# Shaping a minibinder against RecX

Our target is the regulatory protein RecX from Bacteroidota: MKELDKQLSKIRRWCAMQERCLVEVKIHANSLGFSDKNTDKIIRQLVEEGFINEERYAKLYAGGKFRNKKWGRSRIIGELKARQISDAAIKAGLSEIDEEDYRNVIVGMVEHKIAVTDRSNMMLFKHRLAKPAIAKGYEPELVAEIIDELMKRKEI

Our starting design is a 66-residue minibinder: MYKKIIKKKIKKLIKKAIEKGRDIFGKLPNGFFALVNKKGELAISLDDDDDDVYIFDEEDVLNLVR

Predicted structure:
Amino acid sequence: MKELDKQLSKIRRWCAMQERCLVEVKIHANSLGFSDKNTDKIIRQLVEEGFINEERYAKLYAGGKFRNKKWGRSRIIGELKARQISDAAIKAGLSEIDEEDYRNVIVGMVEHKIAVTDRSNMMLFKHRLAKPAIAKGYEPELVAEIIDELMKRKEI
Amino acid sequence: MYKKIIKKKIKKLIKKAIEKGRDIFGKLPNGFFALVNKKGELAISLDDDDDDVYIFDEEDVLNLVR
């Protein structure tokens, strides 16, 4: 009882330092030598107390990765799924991303590539325009749409 | 099996490009990036390397997906 209380206090502080998902807490508890049964008890308590909140985690993750790393939604979804975040929480997390800001990041990436990319071969040119955004997780159809719009506007 | 999945995805991109009459972008299961045009030509990046893009004409694409 008192050993579990001490361990729970330590994990609460660890959770307070940074938002944690269930998978992170399970891995951390295992590294500290907790049994599966004690890990389950700790997680239930942390969820009840609000130290672990899947939706809050997804919102901070999605908003943060978009703003700080310029990740697209496909990459954010993949990373959240790897952390076993529910589809409902992922959807809530993605709502933190402003659609106009999202499109503007793609526009900026494509405009940069247009300025510095040889266009003697159109297939190669378009591939080079699209690849950086798609690699960061931006949806290929949206990237293609923005490329078409920018090329038409610039009379390319 | 992995090779077969990639070939299937490339075939889907080709079909889509022809049906829509425009260039189609896609990410392959192995993480490679593909562009297919309505002529059935393919531009593919084999790695996440910025400069390595390979162009396949229609005949080369047919051989690749067989």

The site we will look at is a mostly helical stretch of RecX. It offers nonpolar side chains, including Met123, Leu124, Ile134 and Ile147, alongside His127 and the basic Lys126, Arg128 and Lys131. Everything we conclude about binding rests on computed structures and outcomes, with nothing measured.

Every mutation is in the binder, and each candidate is built from, and compared with, the best design so far.

## 1. R22H, F25E, A34Q and N37F

Given R22H, F25E, A34Q and N37F, the candidate is expected to fall short of the starting design in binding RecX. The mutations alter a loop and the first two strands. Neither design settles convincingly on the target, so we have no contacts to explain the difference. We keep the starting design.

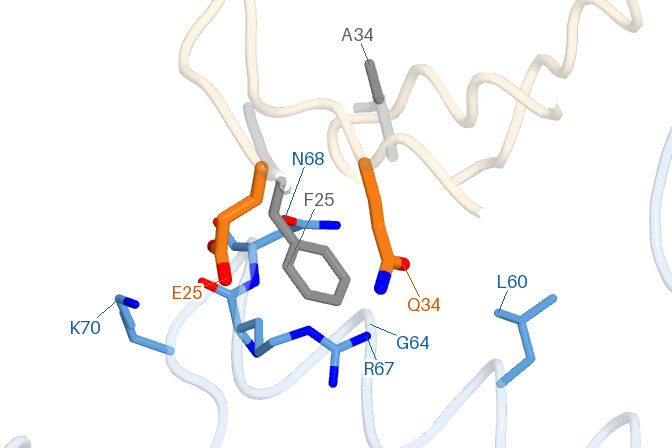
F25E and A34Q, with the old binder overlaid on the new pose, showing old side chains in gray, new ones in orange, and target Leu60, Gly64, Arg67, Asn68 and Lys70 in blue. Only one of the repeated predictions is pictured each time, with dashes for its possible hydrogen bonds; a bond that most other predictions lack is treated as absent in the text.

## 2. F33I and I55L

The F33I and I55L candidate, modelled with the target, is seemingly a stronger binder. We now have a credible complex. Binder Ile33, on strand 2, lies against target His127, Lys131, Ile134 and Ala135, with a backbone hydrogen bond to His127. Binder Leu55, on strand 4, meets target Leu124. These aliphatic shapes may fit the helical surface better, though we cannot divide the credit. Both carry forward.

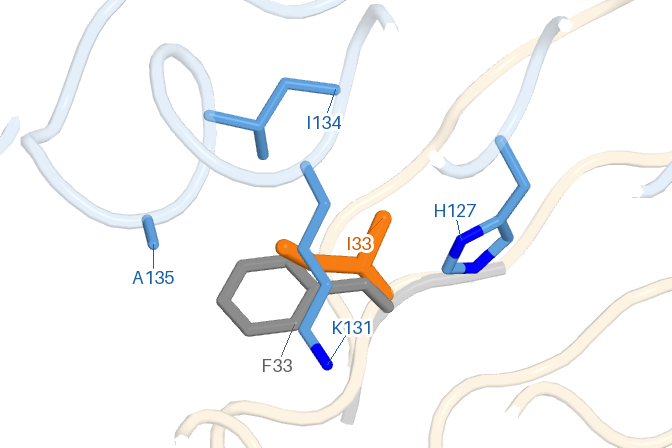
F33I beside target His127, Lys131, Ile134 and Ala135.

## 3. A43R and S45E

A43R and S45E together seem to hurt predicted binding badly. Beforehand, on strand 3, binder Ala43 nestles against target Met123 and His127, while binder Ser45 hydrogen-bonds to target His127 and Lys131. Afterwards, no reliable arrangement emerges. Long, charged side chains probably crowd this close approach, so we keep the small ones.

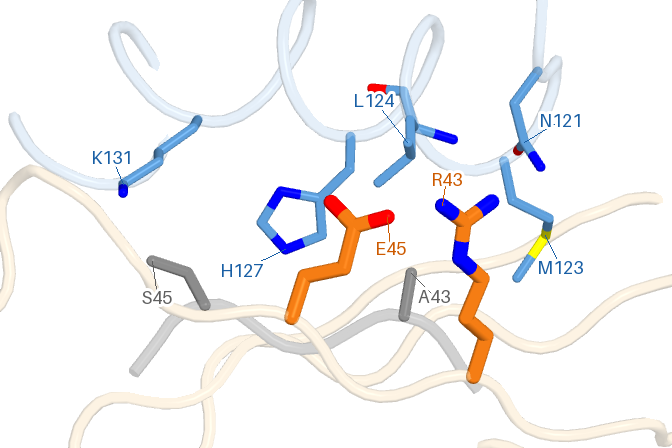
A43R and S45E overlaid on the earlier pose, near target Met123, His127 and Lys131.

## 4. K27L

With K27L, we expect binding about equal to that of the best design so far. On strand 1, binder Lys27 rests against target Ile134, whereas leucine only grazes it. Lysine's hydrocarbon stem may already supply what this spot needs, and lysine stays.

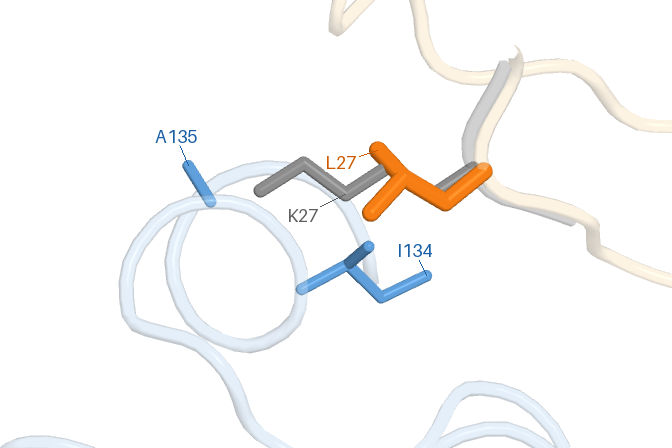
K27L beside target Ile134 and Ala135.

## 5. L42F

Modelled in the complex, the L42F candidate looks like a weaker binder. Either side chain on strand 3 only brushes target Met123, and binder Ala43 even gains a backbone hydrogen bond to target His127. The contacts leave the loss unexplained, and we keep leucine.

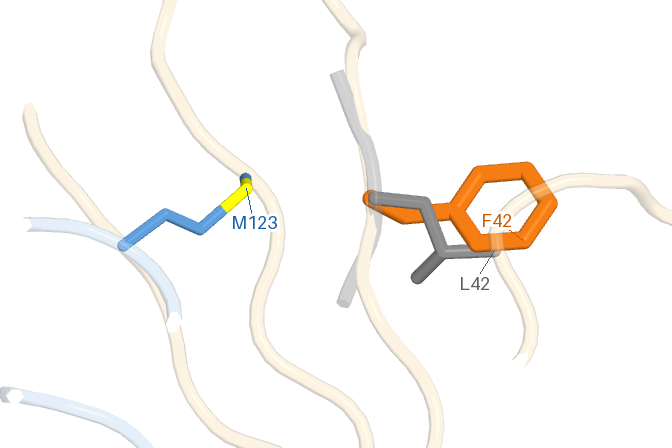
L42F beside target Met123.

## 6. V53I

V53I seems to make little difference to predicted binding. The binder's loop valine sits against target Leu124 and His127. Isoleucine, one carbon larger, also reaches target Arg128, and binder Phe25 picks up target Ile147. The extra contact brings no clear advantage, so we set this candidate aside.

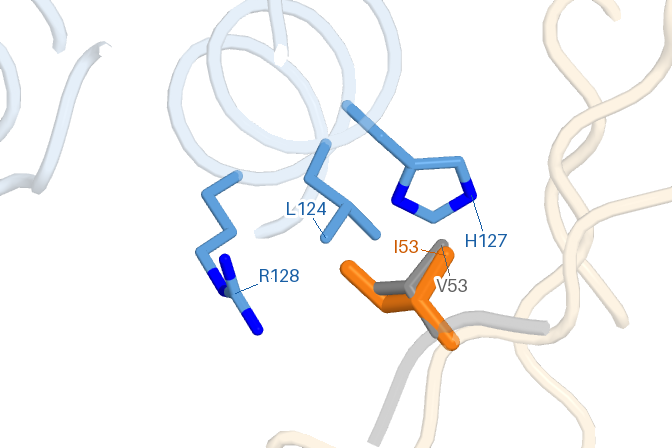
V53I among target Leu124, His127 and Arg128.

## 7. S45Y and L55A

Given S45Y and L55A, binding is expected to fall far short of the best design so far. A bulky ring replaces the serine that hydrogen-bonds to target His127 and Lys131, while the leucine covering target Leu124 shrinks to alanine. The binder's placement becomes uncertain. Crowding, lost packing or both could be responsible, and we keep neither mutation.

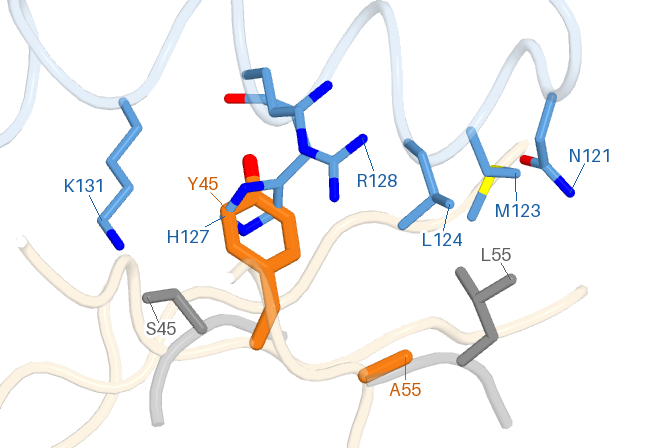
S45Y and L55A overlaid on the earlier pose, near target Leu124, His127 and Lys131.

## 8. F25Y and V53I

The candidate with F25Y and V53I is modelled as a stronger binder. On strand 1, tyrosine retains phenylalanine's contacts with target Lys126, Ala130, Ile134 and Ala144, and adds Ile147. Binder Ile53 again reaches target Arg128.

Recall that V53I alone makes little difference, which points to the tyrosine, by itself or in partnership. But phenylalanine also reaches target Ile147 in candidate 6, so that contact is unlikely to be the whole explanation. Both mutations carry forward.

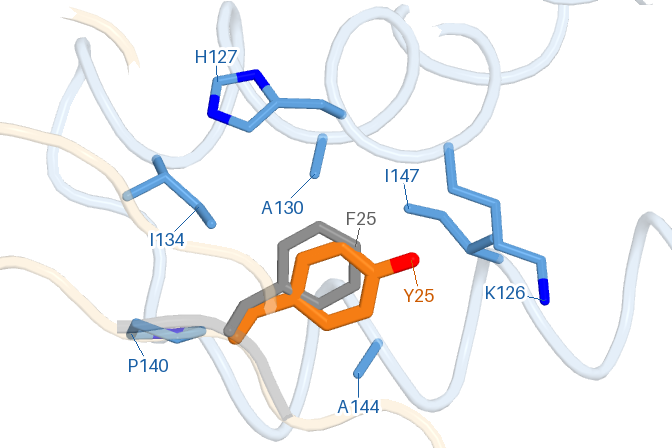
F25Y among target Lys126, Ala130, Ile134, Ala144 and Ile147.

## 9. D50L and I53L

D50L with I53L seems to do great harm to predicted binding. Of these binder loop residues, Asp50 forms a salt bridge with target Lys113, and Ile53 fits against target Leu124, His127 and Arg128. With the leucines, no dependable complex appears. The lost charge or the shifted side-chain branch may be to blame. We discard both.

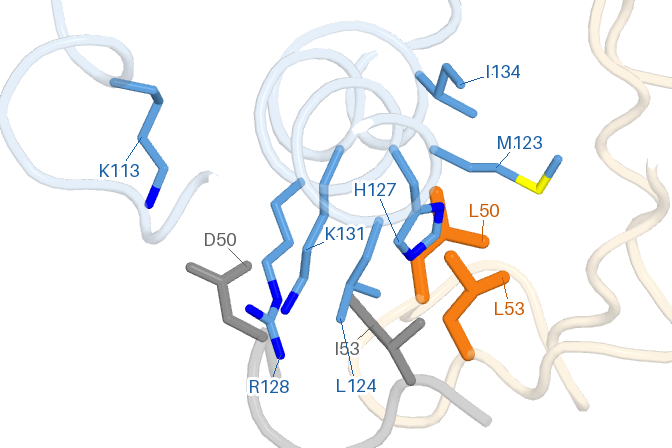
D50L and I53L with target Lys113, Leu124, His127 and Arg128.

## 10. N37T and D48E

Given N37T and D48E, the candidate is expected to bind far less well than the best design so far. On strand 2, threonine meets target Met123 just as asparagine does. In the loop, aspartate skims target Lys131, while glutamate makes a backbone hydrogen bond to it and leans on target Ala135. Binder Glu41 also settles against target Met123. None of this explains such a large drop, and both mutations are left behind.

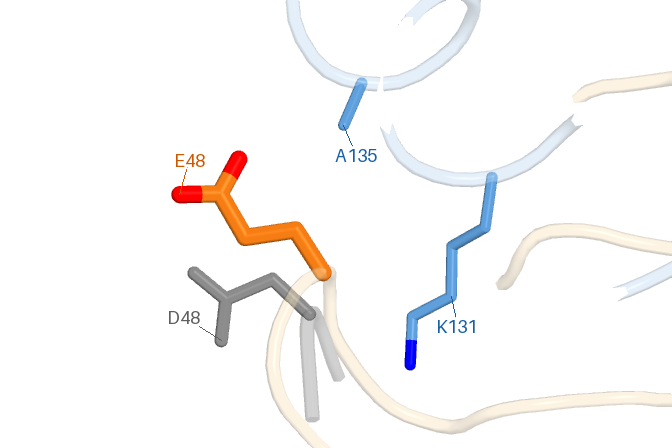
D48E beside target Lys131 and Ala135.

## 11. K9A

The K9A candidate, modelled with RecX, appears to bind more strongly. Neither residue at this position in helix 1 makes lasting contact with the target. Alanine favors helices, and removing a charge from this lysine-rich stretch may steady the binder's fold, although that is an inference. We carry it forward.

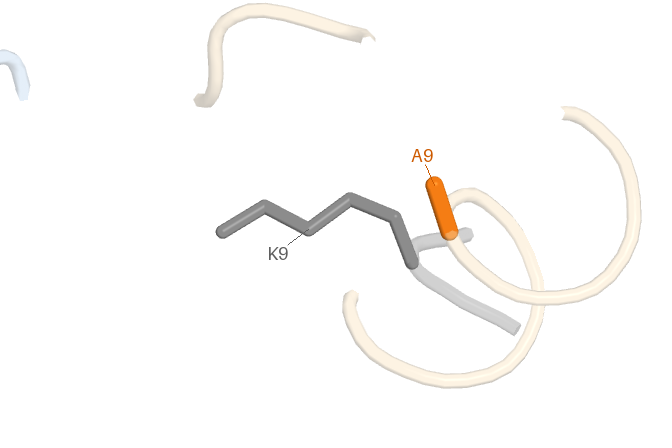
K9A, with no target residue close enough to draw.

## 12. G26A and E58Y

G26A and E58Y together seem to help predicted binding. On strand 1, alanine only brushes target Pro140, as glycine does, and binder position 58 in helix 2 has no persistent contact either way. Binder Asp23 also ends up near target Asp148, a pairing of like charges. The contacts don't account for the gain, which might come from a firmer fold. We keep both.

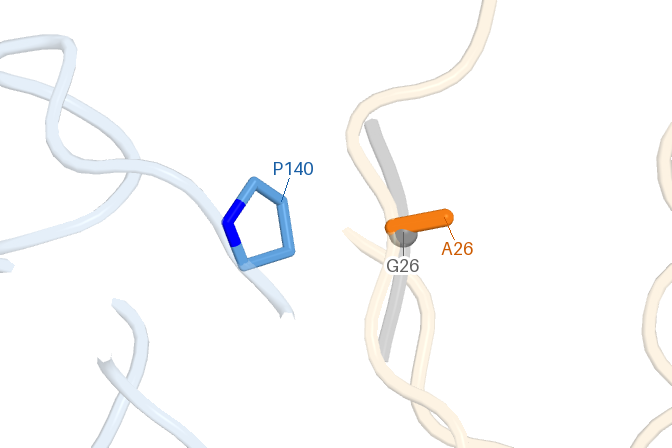
G26A beside target Pro140.

## 13. Y2F, D47A, Y54K and R66K

Given Y2F, D47A, Y54K and R66K, the candidate is expected to surpass the best design so far in binding. At binder loop position 47, aspartate lightly touches target Lys131, and alanine grazes both it and Ala135. The other positions, near the chain ends and on strand 4, have no sustained target contact before or after. We cannot single out a cause, and all four carry forward.

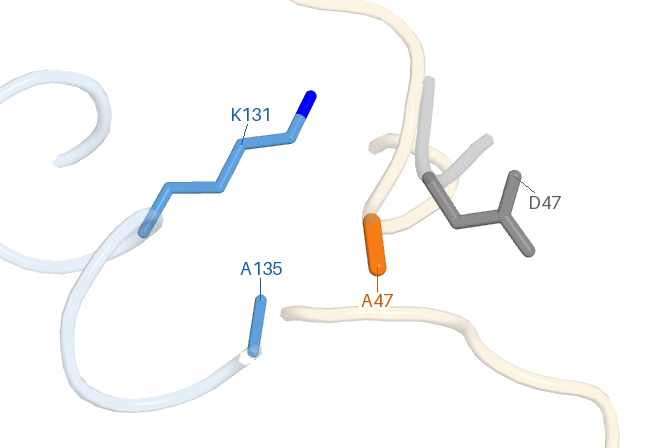
D47A beside target Lys131 and Ala135.

## 14. K27L

The K27L candidate, modelled on this newer background, is seemingly no different as a binder. Lysine's packing against target Ile134 gives way to glancing contact with Ile134 and Pro140. Meanwhile, target Lys131 gains packing from binder Ser45 but loses the salt bridge it has by now formed with binder Asp50. These shifts may offset each other. Lysine stays again.

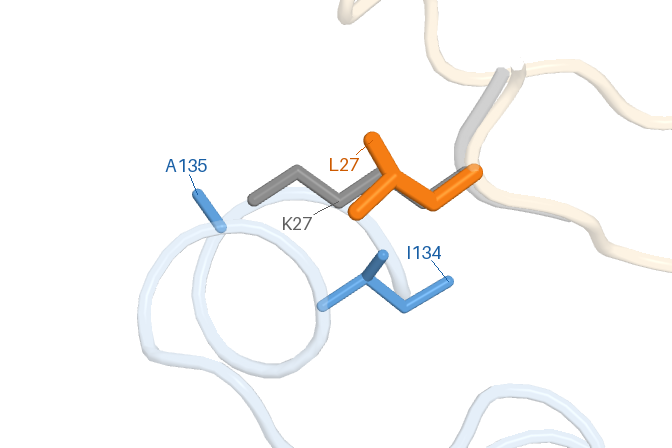
K27L near target Ile134 and Ala135.

## 15. D51E and F56Y

D51E and F56Y seem not to matter much for predicted binding. Both are conservative changes, in a loop and on strand 4, and neither position engages RecX consistently. Binder Tyr25 loses its contact with target Lys126 at no evident overall cost. We adopt neither mutation.

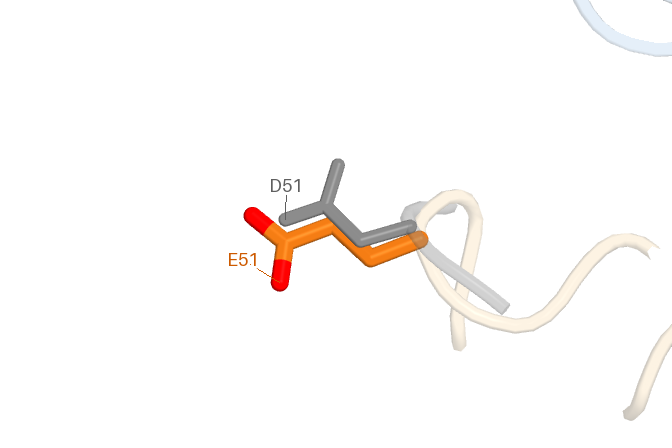
D51E, with no target residue near enough to show.

## 16. Y25R, L35E, K38E and L55I

With Y25R, L35E, K38E and L55I, we expect much weaker binding than from the best design so far. Beforehand, binder Tyr25 covers target Lys126, Ala130, Ala144 and Ile147, and binder Leu35, on strand 2, lies against target Met123, Lys126 and His127. Binder Leu55 meets target Leu124, while the binder's loop residue Lys38 has no regular target partner.

Afterwards, the binder finds no convincing position. Putting charges at packing positions is a plausible cause, though no mutation is tested alone. We reject the set.

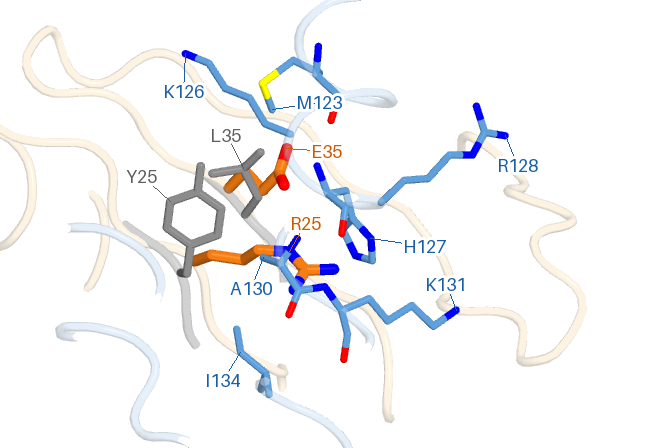
Y25R and L35E overlaid on the earlier pose, near target Met123, Lys126, His127 and Ala130.

## 17. A34E and I44V

The A34E and I44V candidate is modelled as a far weaker binder. The original residues, on strands 2 and 3, only skim target His127, yet changing them leaves no trustworthy complex. Such light contacts explain little; perhaps the added charge or lost bulk disturbs the binder's own core. The originals stay.

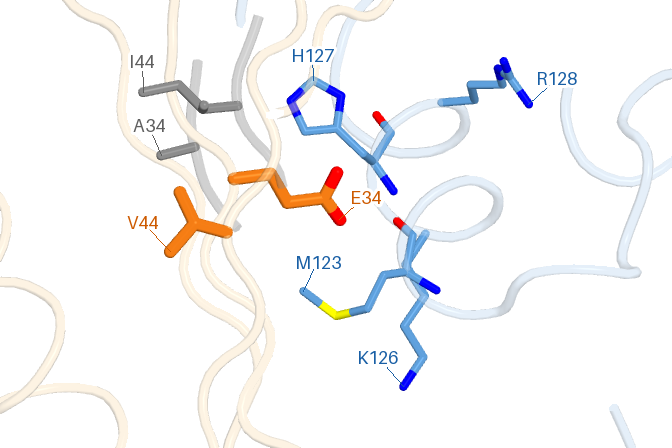
A34E and I44V overlaid on the earlier pose, near target Met123, Lys126, His127 and Arg128.

## 18. E41D

E41D seems to leave predicted binding about where it is. This strand 3 side chain shortens but keeps its charge, and both versions make only marginal contact with target Met123, which may be why length matters little. We retain glutamate.

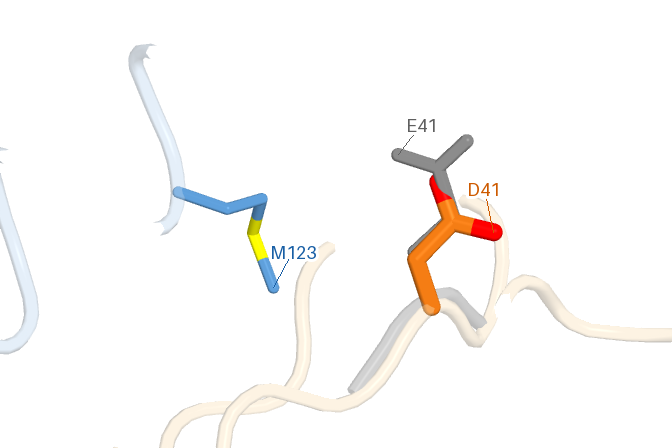
E41D beside target Met123.

## 19. K27R, E41D, A43D and L46M

Given K27R, E41D, A43D and L46M, binding is expected to fall far below that of the best design so far. Binder Arg27 hydrogen-bonds to the backbone of target Ile134, replacing lysine's packing. Along strand 3, binder Asp41 presses more closely on target Met123, position 43 keeps target Met123 but loses His127, and position 46 loses its backbone hydrogen bond to target Lys131.

The changes spread. Binder Ile33 loses its hold on target His127, binder Ser45 switches its hydrogen bond from target Lys131 to His127, and binder Ala47 settles against target Ala135. Since E41D alone is about neutral, suspicion falls on the others, perhaps the charge at snug position 43. We keep none.

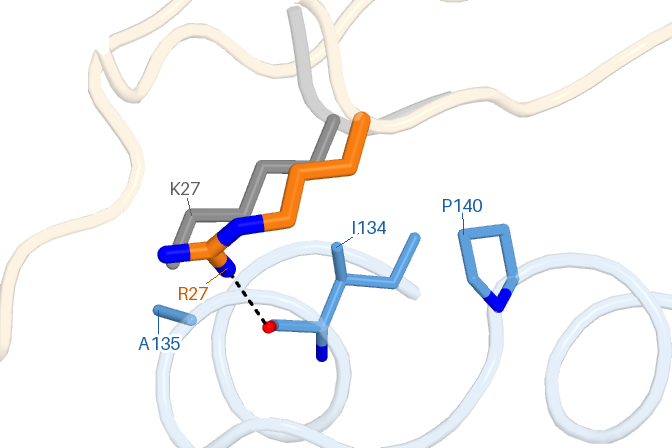
K27R beside target Ile134, Ala135 and Pro140.

## What RecX wants from a binder

Our best design overall is candidate 13: MFKKIIKKAIKKLIKKAIEKGRDIYAKLPNGFIALVNKKGELAISLADDDDDIKLFDYEDVLNLVK

It carries Y2F, K9A, F25Y, G26A, F33I, D47A, V53I, Y54K, I55L, E58Y and R66K. Its interface is modelled with confidence, and it is predicted to bind far better than the starting design.

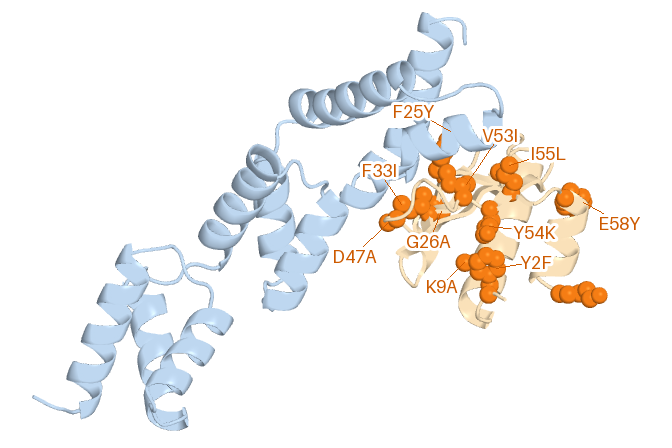
The whole final complex, with the target pale blue, the binder pale orange, and side chains that differ from the start as orange spheres.

So what do we take away? The predictions favor a binder that lays uncharged side chains across the target's helices. Binder Ile33 and Leu35 supply aliphatic packing around target His127, and binder Ile53 and Leu55 cover target Leu124. An aromatic ring at binder position 25, preferably tyrosine alongside Ile53, reaches toward target Ala144 and Ile147.

Where the proteins come close, the predictions favor small residues: alanine at binder position 43 and a hydrogen-bonding serine at 45. Around this center, the modelled charges largely complement each other, with binder Lys16, Asp23 and Asp50 pairing with target Glu141, Lys126 and Lys131, respectively. Target Lys131 also makes backbone hydrogen bonds with binder Leu46 and Asp49. Away from the interface, alanine is preferred to lysine at binder position 9.

The predictions disfavor candidates that put charge at binder positions 25, 34, 35 or 43, enlarge Ser45, trim Leu55 or remove the charge of Asp50, although each warning comes from combined mutations. They also disfavor L42F and the pairing of N37T with D48E, despite the added contacts. Above all, they favor preserving the close fit around the target's His127 and Lys131.